Student: The target is a DUF465 domain-containing protein from Microvirga.

Target sequence: MAVHVKYPLGHRVPNADGFYSSDILPLLQNILAELADLDFAHEKNLNRIRQSAADDAEKSAMIVRLRRQHRDMREPFVHELTTLRERIDTIFR

Starting nanobody, numbered sequentially: EVQLVESGGGLVQAGGSLRLSCVASGITISNHRLAWYRQPPGNERDWVATIYGDRITYADSVKGRFTVSRDNAKNTLYLQMNSLEPEDTATYYCWDFKSRIWGQGTLVTVSS

A model of the two together, with the target as the first chain:
Amino acid sequence: MAVHVKYPLGHRVPNADGFYSSDILPLLQNILAELADLDFAHEKNLNRIRQSAADDAEKSAMIVRLRRQHRDMREPFVHELTTLRERIDTIFR
Amino acid sequence: EVQLVESGGGLVQAGGSLRLSCVASGITISNHRLAWYRQPPGNERDWVATIYGDRITYADSVKGRFTVSRDNAKNTLYLQMNSLEPEDTATYYCWDFKSRIWGQGTLVTVSS
């Protein structure tokens, strides 16, 4: 049986995993893992620029471009999180 | 070597339709999170849509007008663009999050 009572009954509410059913929790975990990977790669690239032989003006331009690229790469995941939060809010209104 | 090659771009009038293709080699696209991005002339690159497994998500600006599909036998990702507007003018790129590879892009120009 895949479906529980649609709203929590207080003391009989399943643990947090029950509210984030079998399709919501794995999706959330995947999105957060992807964001962590992107953020880690961004930090490594930022450090590489800082340690390079380029002059300060060139480094600044590269960092600006890198930050824009990072924001663009994160956007689909931020969009999915926003959509998922709205689904959760709708369920528990 | 991972390679993504976009095609199908061109000149189209507002209200028209166009289908873009992204042919992949060196990866099996069914196992990858892939996305379409676009870069309008003189502007930053914008996210358009993402496919991962059975999940497809769209940016708000294209939802209802653009459709992503995948042909696993041809290892090809598609972007069907309908009801095109001049603001859709851009170079369209496909992107693989796992390999971190961009295609070379295909130019779409929507005239008024």

Tutor: Every structure and binding change here is a computer prediction, with none of it measured.

Student: Can I order R33Q with F97V without worrying about losing binding?

Tutor: No, predicted binding drops sharply. In the starting design, our template, R33 in CDR1 forms salt bridges with target E34 and E80, hydrogen-bonds to N30 and touches F77. F97 in CDR3 also meets target F77. The swaps remove a positive charge and an aromatic ring, and the candidate has no reliable placement. Either loss could be responsible.

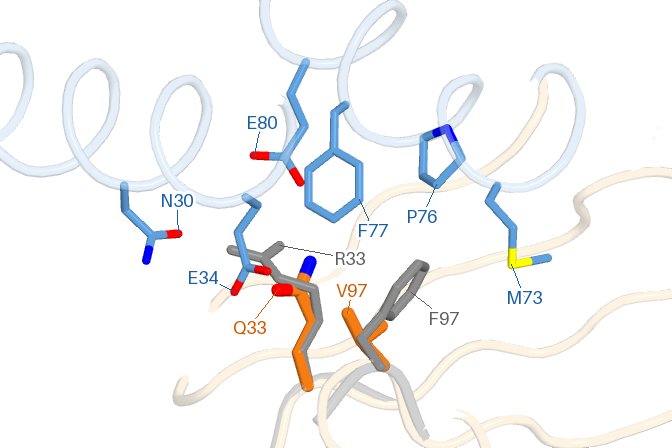
R33Q and F97V overlaid on the template pose near target N30, E34, F77 and E80, with old side chains gray, new ones orange and target residues blue. Here and below, any dashes link polar atoms that lie close in one sampled model; the text follows the consensus of the predictions, so the two can differ.

Student: Does R55Y with W95Q weaken the interaction?

Tutor: No, the modelled interaction tightens, and this becomes the template. In CDR2, R55 touches target L27 and pairs with E80, whereas tyrosine simply rests against E80. In CDR3, Q95 keeps tryptophan's contact with target M73. The binder shifts, so its F97 reaches target M73 and P76 and its R45 pairs with target D72, though R33 loses its bridge to E80. The new fit may explain the gain, but neither swap can claim it alone.

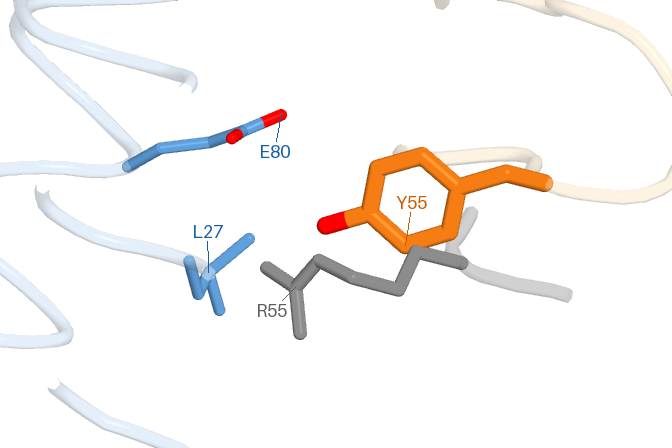
R55Y beside target L27 and E80.

Student: Would R33D with R100K help or hurt?

Tutor: Hurt, badly, by prediction, so the template stays. Aspartate replaces R33's salt bridge with a negative charge that should repel target E34. In CDR3, lysine keeps the charge of R100, which lies against target A41 and M73, but changes its shape. No convincing complex emerges.

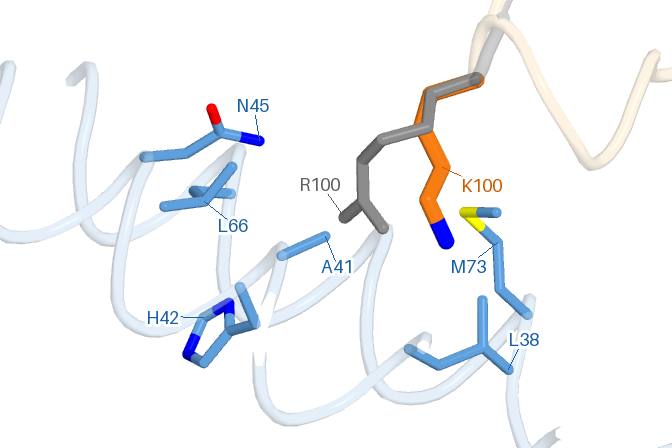
R100K overlaid on the template pose near target A41 and M73.

Student: Is R33L with Y55R predicted to improve on the template?

Tutor: No, it is a long step backward, without a dependable pose. Leucine cannot make R33's salt bridge to target E34. Position 55, beside target E80, merely regains its starting arginine, so I suspect the leucine more.

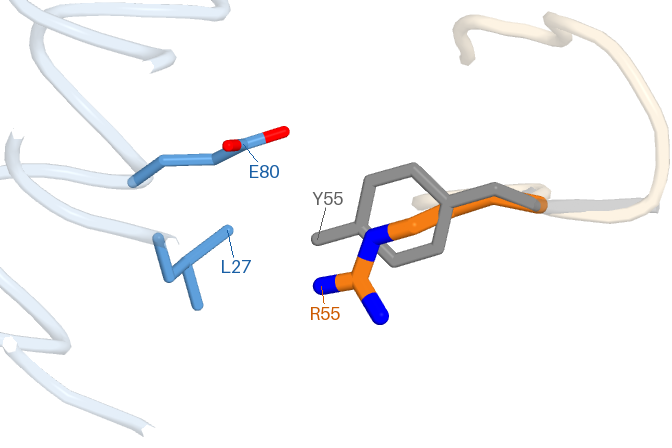
Y55R overlaid on the template pose near target L27 and E80.

Student: How does F97R with R100N look for binding?

Tutor: Very poor in the model, which finds no trustworthy arrangement. F97 sits against target M73, P76 and F77, a nonpolar patch that probably suits a charge badly. Asparagine also shortens the side chain with which R100 reaches target A41 and M73.

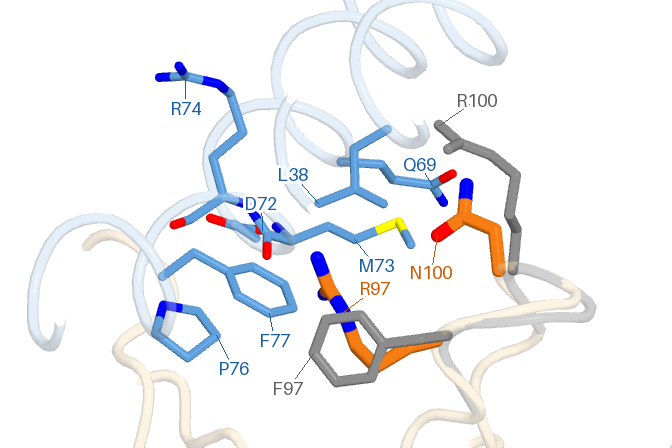
F97R and R100N overlaid on the template pose near target M73, P76 and F77.

Student: Is it safe to order T57F with F97Y?

Tutor: No, expect much weaker binding, with no clear pose. T57 in CDR2 touches target E80, and phenylalanine puts a bulky nonpolar ring by that acid. Tyrosine adds a hydroxyl where F97 meets the nonpolar patch. Either could spoil the fit.

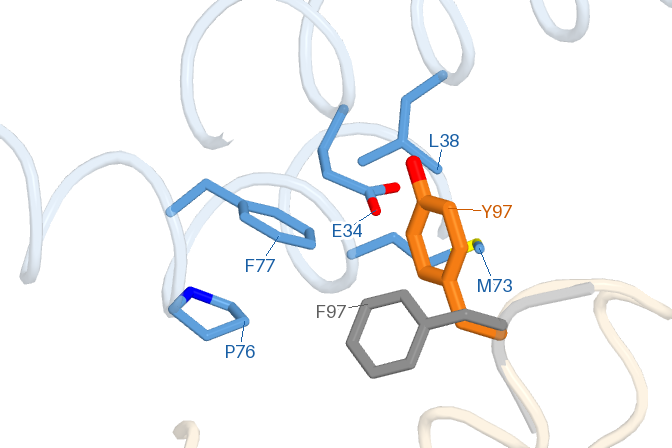
F97Y overlaid on the template pose near target M73, P76 and F77.

Student: Does R33Y with Y55R weaken the interaction?

Tutor: Yes, the prediction is far weaker and the placement uncertain. Tyrosine might lie against target F77 as R33 does, but it has no charge for E34. Offering target E80 an arginine at 55 does not compensate.

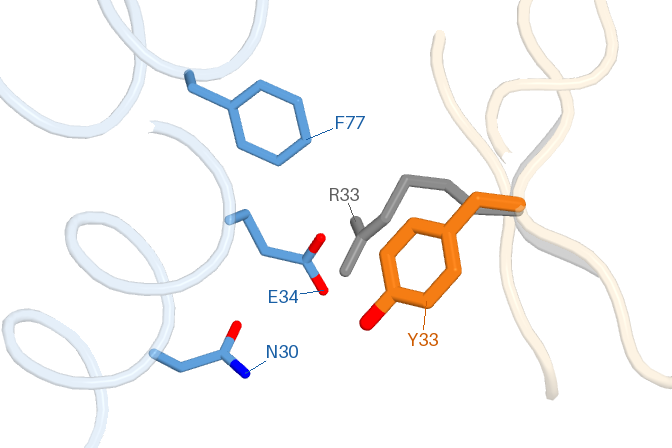
R33Y overlaid on the template pose near target N30, E34 and F77.

Student: Would T50I with Y58I help or hurt?

Tutor: Hurt, considerably, in the model. Both sit in CDR2. T50 only grazes target P76, and isoleucine makes firmer contact, while I58 loses tyrosine's faint touch on target H79. The binder shifts, with its Y52 gaining a hydrogen bond to target N30 and its W102 leaving target D72. These modest changes do not explain so large a drop.

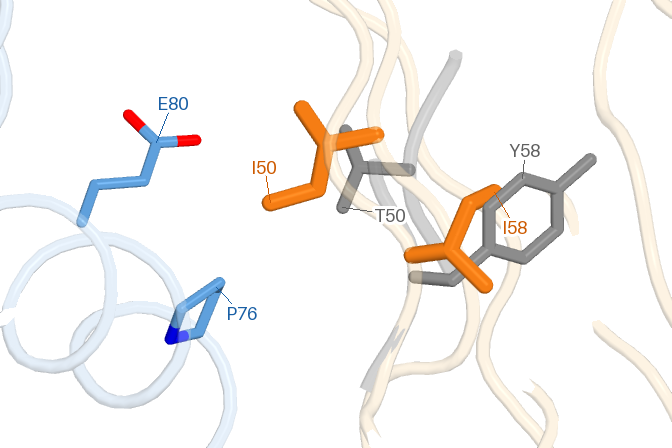
T50I and Y58I with target P76 and E80.

Student: Is Y55H with F97V a predicted improvement?

Tutor: No, a step backward. Histidine keeps the contact with target E80, adds L27 and hydrogen-bonds to R87. Valine, though, retains only target F77 of phenylalanine's three partners. As the pose shifts, binder R33 trades target E34 for E80, and framework residue Y37 loses its hydrogen bond to the backbone of target D72. The losses seem to outweigh the gains.

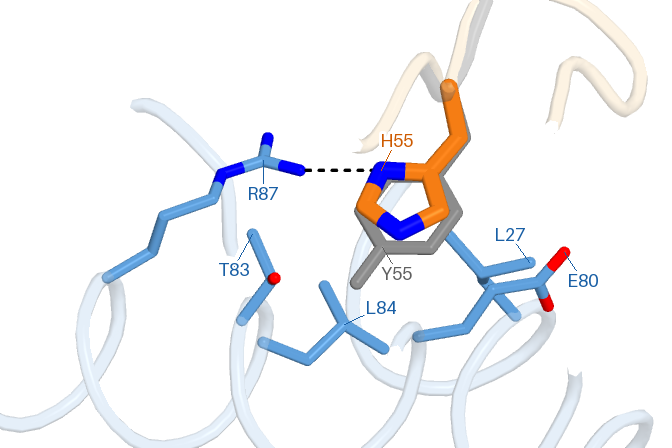
Y55H near target L27, E80 and R87, with the old binder overlaid on the new pose.

Student: How does T57K with Y58N look?

Tutor: Very poor: computed binding deteriorates and no pose is credible. Lysine could in principle pair with target E80, which T57 touches, and Y58 only brushes target H79. The old contacts offer little explanation, but adding an opposite charge is no guarantee of a gain.

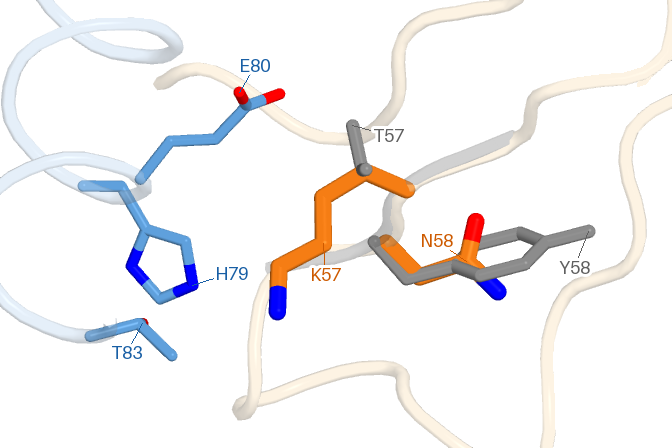
T57K and Y58N overlaid on the template pose near target H79 and E80.

Student: Can I order R33K with F97S and keep binding?

Tutor: No, predicted binding falls. The nanobody adopts a different pose, with K33 pairing with target D72 instead of E34. Serine makes no lasting contact, leaving behind the patch F97 covers. Keeping a positive charge at 33 is apparently not enough to hold the pose once that ring is gone.

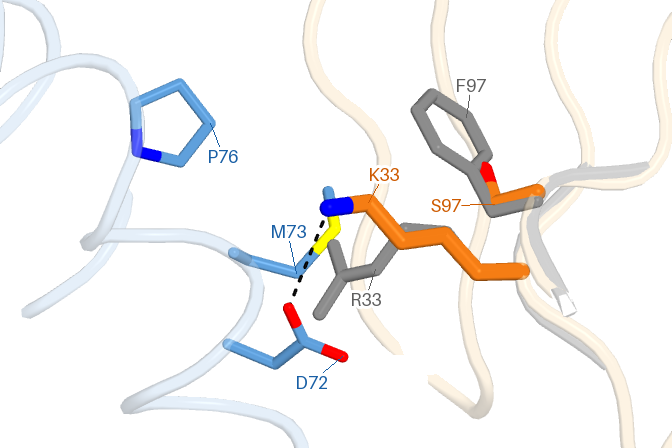
R33K and F97S near target D72, M73 and P76, with the old binder overlaid on the new pose.

Student: Does Y55R with F97L weaken the interaction?

Tutor: Yes, greatly, according to the model, which cannot place it reliably. Arginine has already been accommodated beside target E80, so suspicion falls on leucine. It is nonpolar, but lacks the flat ring that F97 sets against target M73, P76 and F77.

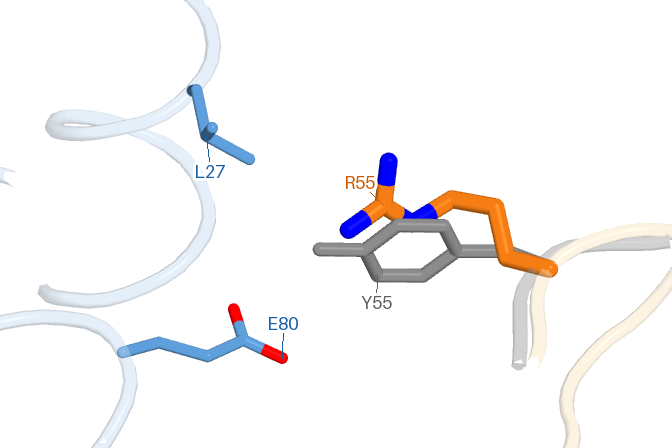
Y55R overlaid on the template pose near target L27 and E80.

Student: Would Y55F with F97Y help or hurt?

Tutor: Hurt, the prediction says. F55 extends beyond target E80 to F19, L27, T83, L84 and R87, while Y97 exchanges target M73 for L38. But the binder shifts, and its framework loses Y37's hydrogen bond to target D72 and E44's salt bridge to target R71. The broader contact may come at the expense of those anchors.

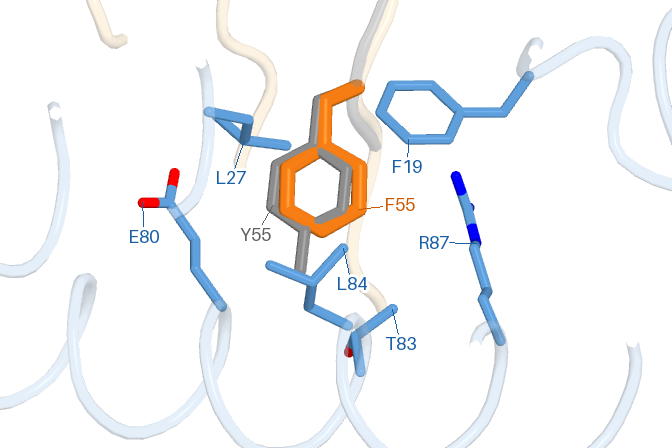
Y55F near target F19, L27, E80 and L84, with the old binder overlaid on the new pose.

Student: Is T57S with R100L predicted to beat the template?

Tutor: No, it falls far behind. The smaller serine only skims target E80 and H79, and leucine keeps target M73 but loses A41. Binder R33 regains target E80, yet R45 and W102 both lose target D72, which may account for some of the drop.

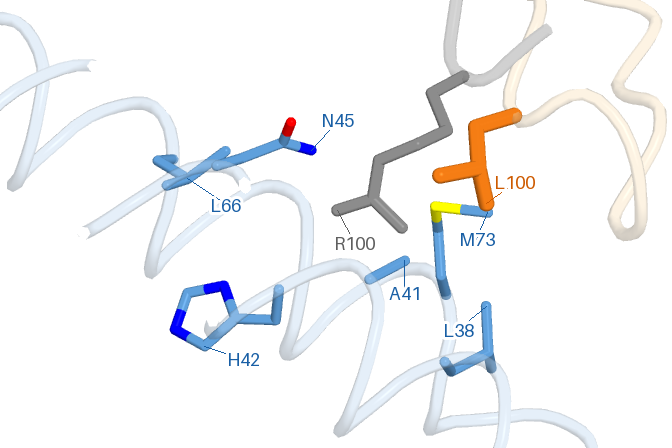
R100L near target L38, A41 and M73.

Student: How does Y55W with F97W look?

Tutor: Poor, as modelled binding declines. W55 covers the same broad surface as F55. W97 hydrogen-bonds to target E34 and reaches L38, but gives up P76. In the shifted pose, binder R33 swaps target E34 for E80 and binder Y37 leaves target D72. The larger rings seem to gain contacts while displacing useful ones.

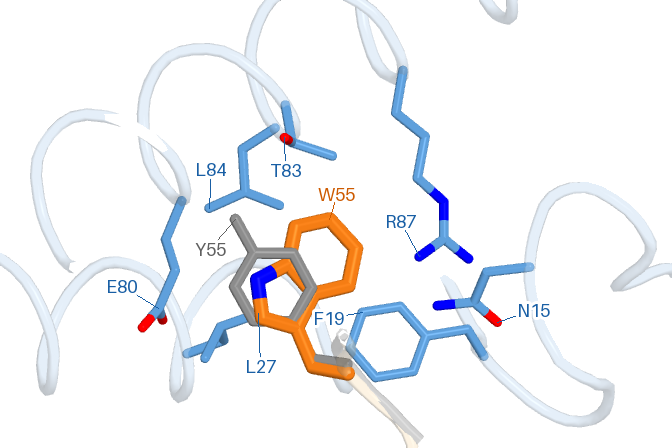
Y55W near target F19, L27, E80 and L84, with the old binder overlaid on the new pose.

Student: Can I order T50M with Y55R without losing binding?

Tutor: Yes, predicted binding improves, making this the new template. Where threonine hardly reaches target P76, methionine lies against both P76 and F77, plausibly because its long, flexible side chain can mould to that nonpolar surface. R55 recovers target L27 and the salt bridge to E80. Both may contribute, and the result suggests that the earlier Y55R candidates suffer mainly from their partner swaps.

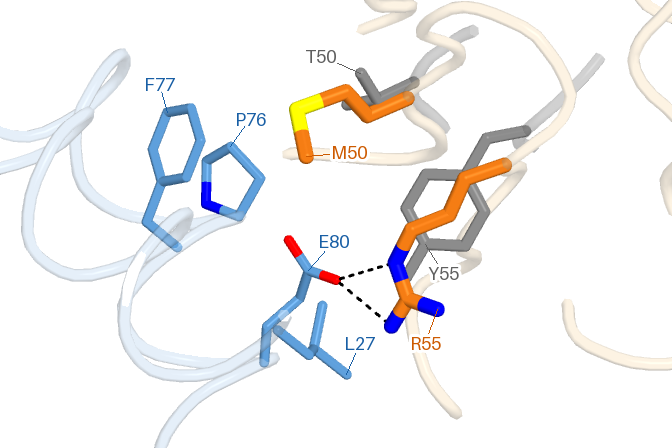
T50M and Y55R with target L27, P76, F77 and E80.

Student: Does F97R with R100K weaken the interaction?

Tutor: Yes, severely in the prediction, with no settled pose. Arginine again replaces the ring facing target M73, P76 and F77, and lysine alters R100's contact with M73. The charge at the nonpolar patch is a likely problem, though the effects cannot be separated.

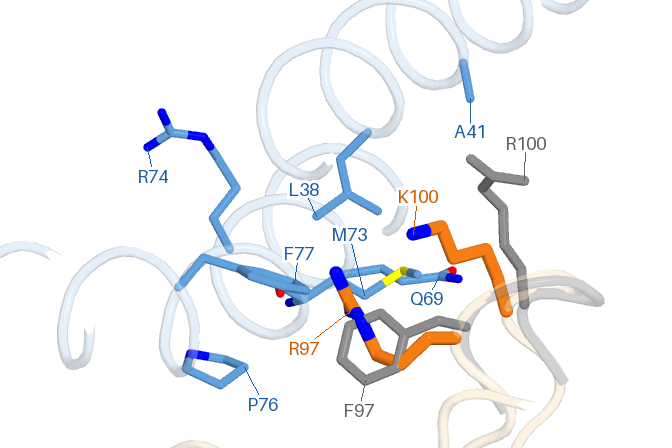
F97R and R100K overlaid on the template pose near target M73, P76 and F77.

Student: Would M50F with R100M help or hurt?

Tutor: Hurt, heavily, in the model. F50 still meets target P76 and F77, and M100 keeps target M73 while adding a backbone hydrogen bond with Q69. However, binder R33 loses target F77, R55 loses target L27, and W47 loses its backbone hydrogen bond with target E75. A rigid ring at 50 may crowd its neighbours, but the swap at 100 could matter too.

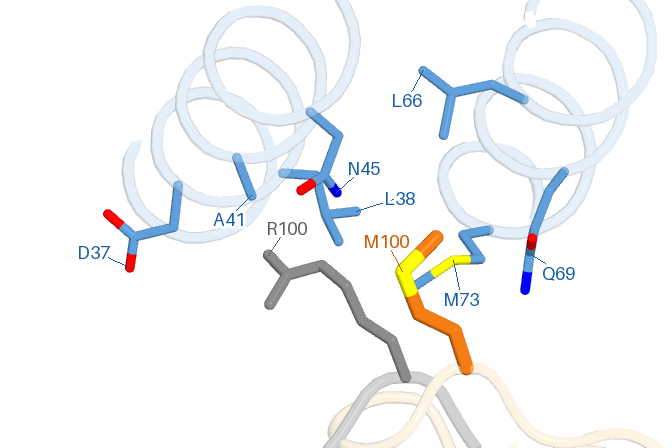
R100M near target Q69 and M73.

Student: Is F97L with R100Y a predicted improvement?

Tutor: No, a large step backward, with no reliable complex. Leucine removes the ring from the nonpolar patch, and tyrosine replaces the flexible, charged R100 beside target M73. Either could disrupt CDR3's fit.

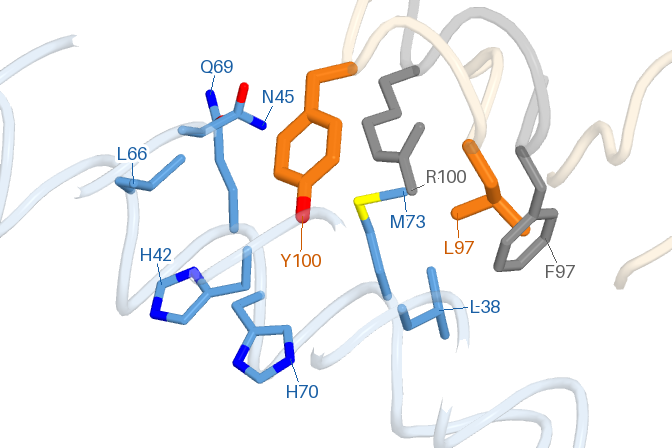
R100Y and F97L with target L38, Q69 and M73.

Student: Which design comes out best overall?

Tutor: The T50M with Y55R candidate, which has a confident modelled interface and far better predicted binding than the start. Because position 55 returns to arginine, it differs from the start only by T50M and W95Q.

Final sequence: EVQLVESGGGLVQAGGSLRLSCVASGITISNHRLAWYRQPPGNERDWVAMIYGDRITYADSVKGRFTVSRDNAKNTLYLQMNSLEPEDTATYYCQDFKSRIWGQGTLVTVSS

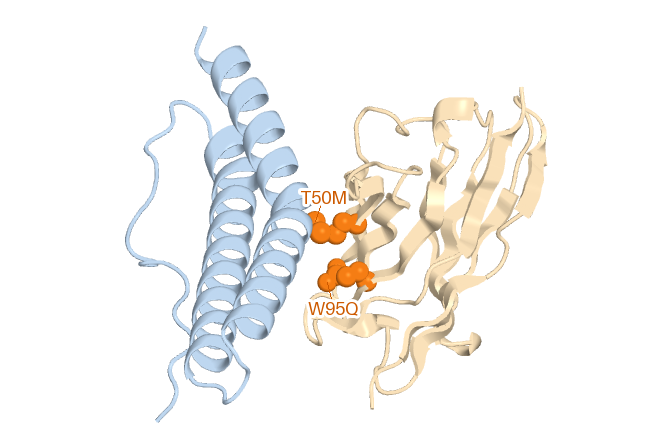
The final complex, with the target pale blue, the binder pale orange and side chains that differ from the start as orange spheres.

Student: So what does this target want from a binder?

Tutor: The predictions favor nonpolar cover for its helical M73, P76 and F77 patch, supplied by phenylalanine at binder position 97 and flexible methionine at 50. Around it, they favor arginines facing the target's acids: binder R33 with E34, R55 with E80, and R45 with D72. The framework matters too, with binder Y37 and W102 at target D72, E44 at R71, W47 along E75, P76 and H79, and D60 at H79.

Position 55 also accommodates tyrosine, and 95 accepts the smaller glutamine. The predictions argue against replacing binder R33, F97, T57, Y58 or R100, since every candidate that does so fares worse, although paired swaps leave individual blame uncertain. Above all, avoid gaining local contacts at the cost of a shift that pulls the framework away from target D72.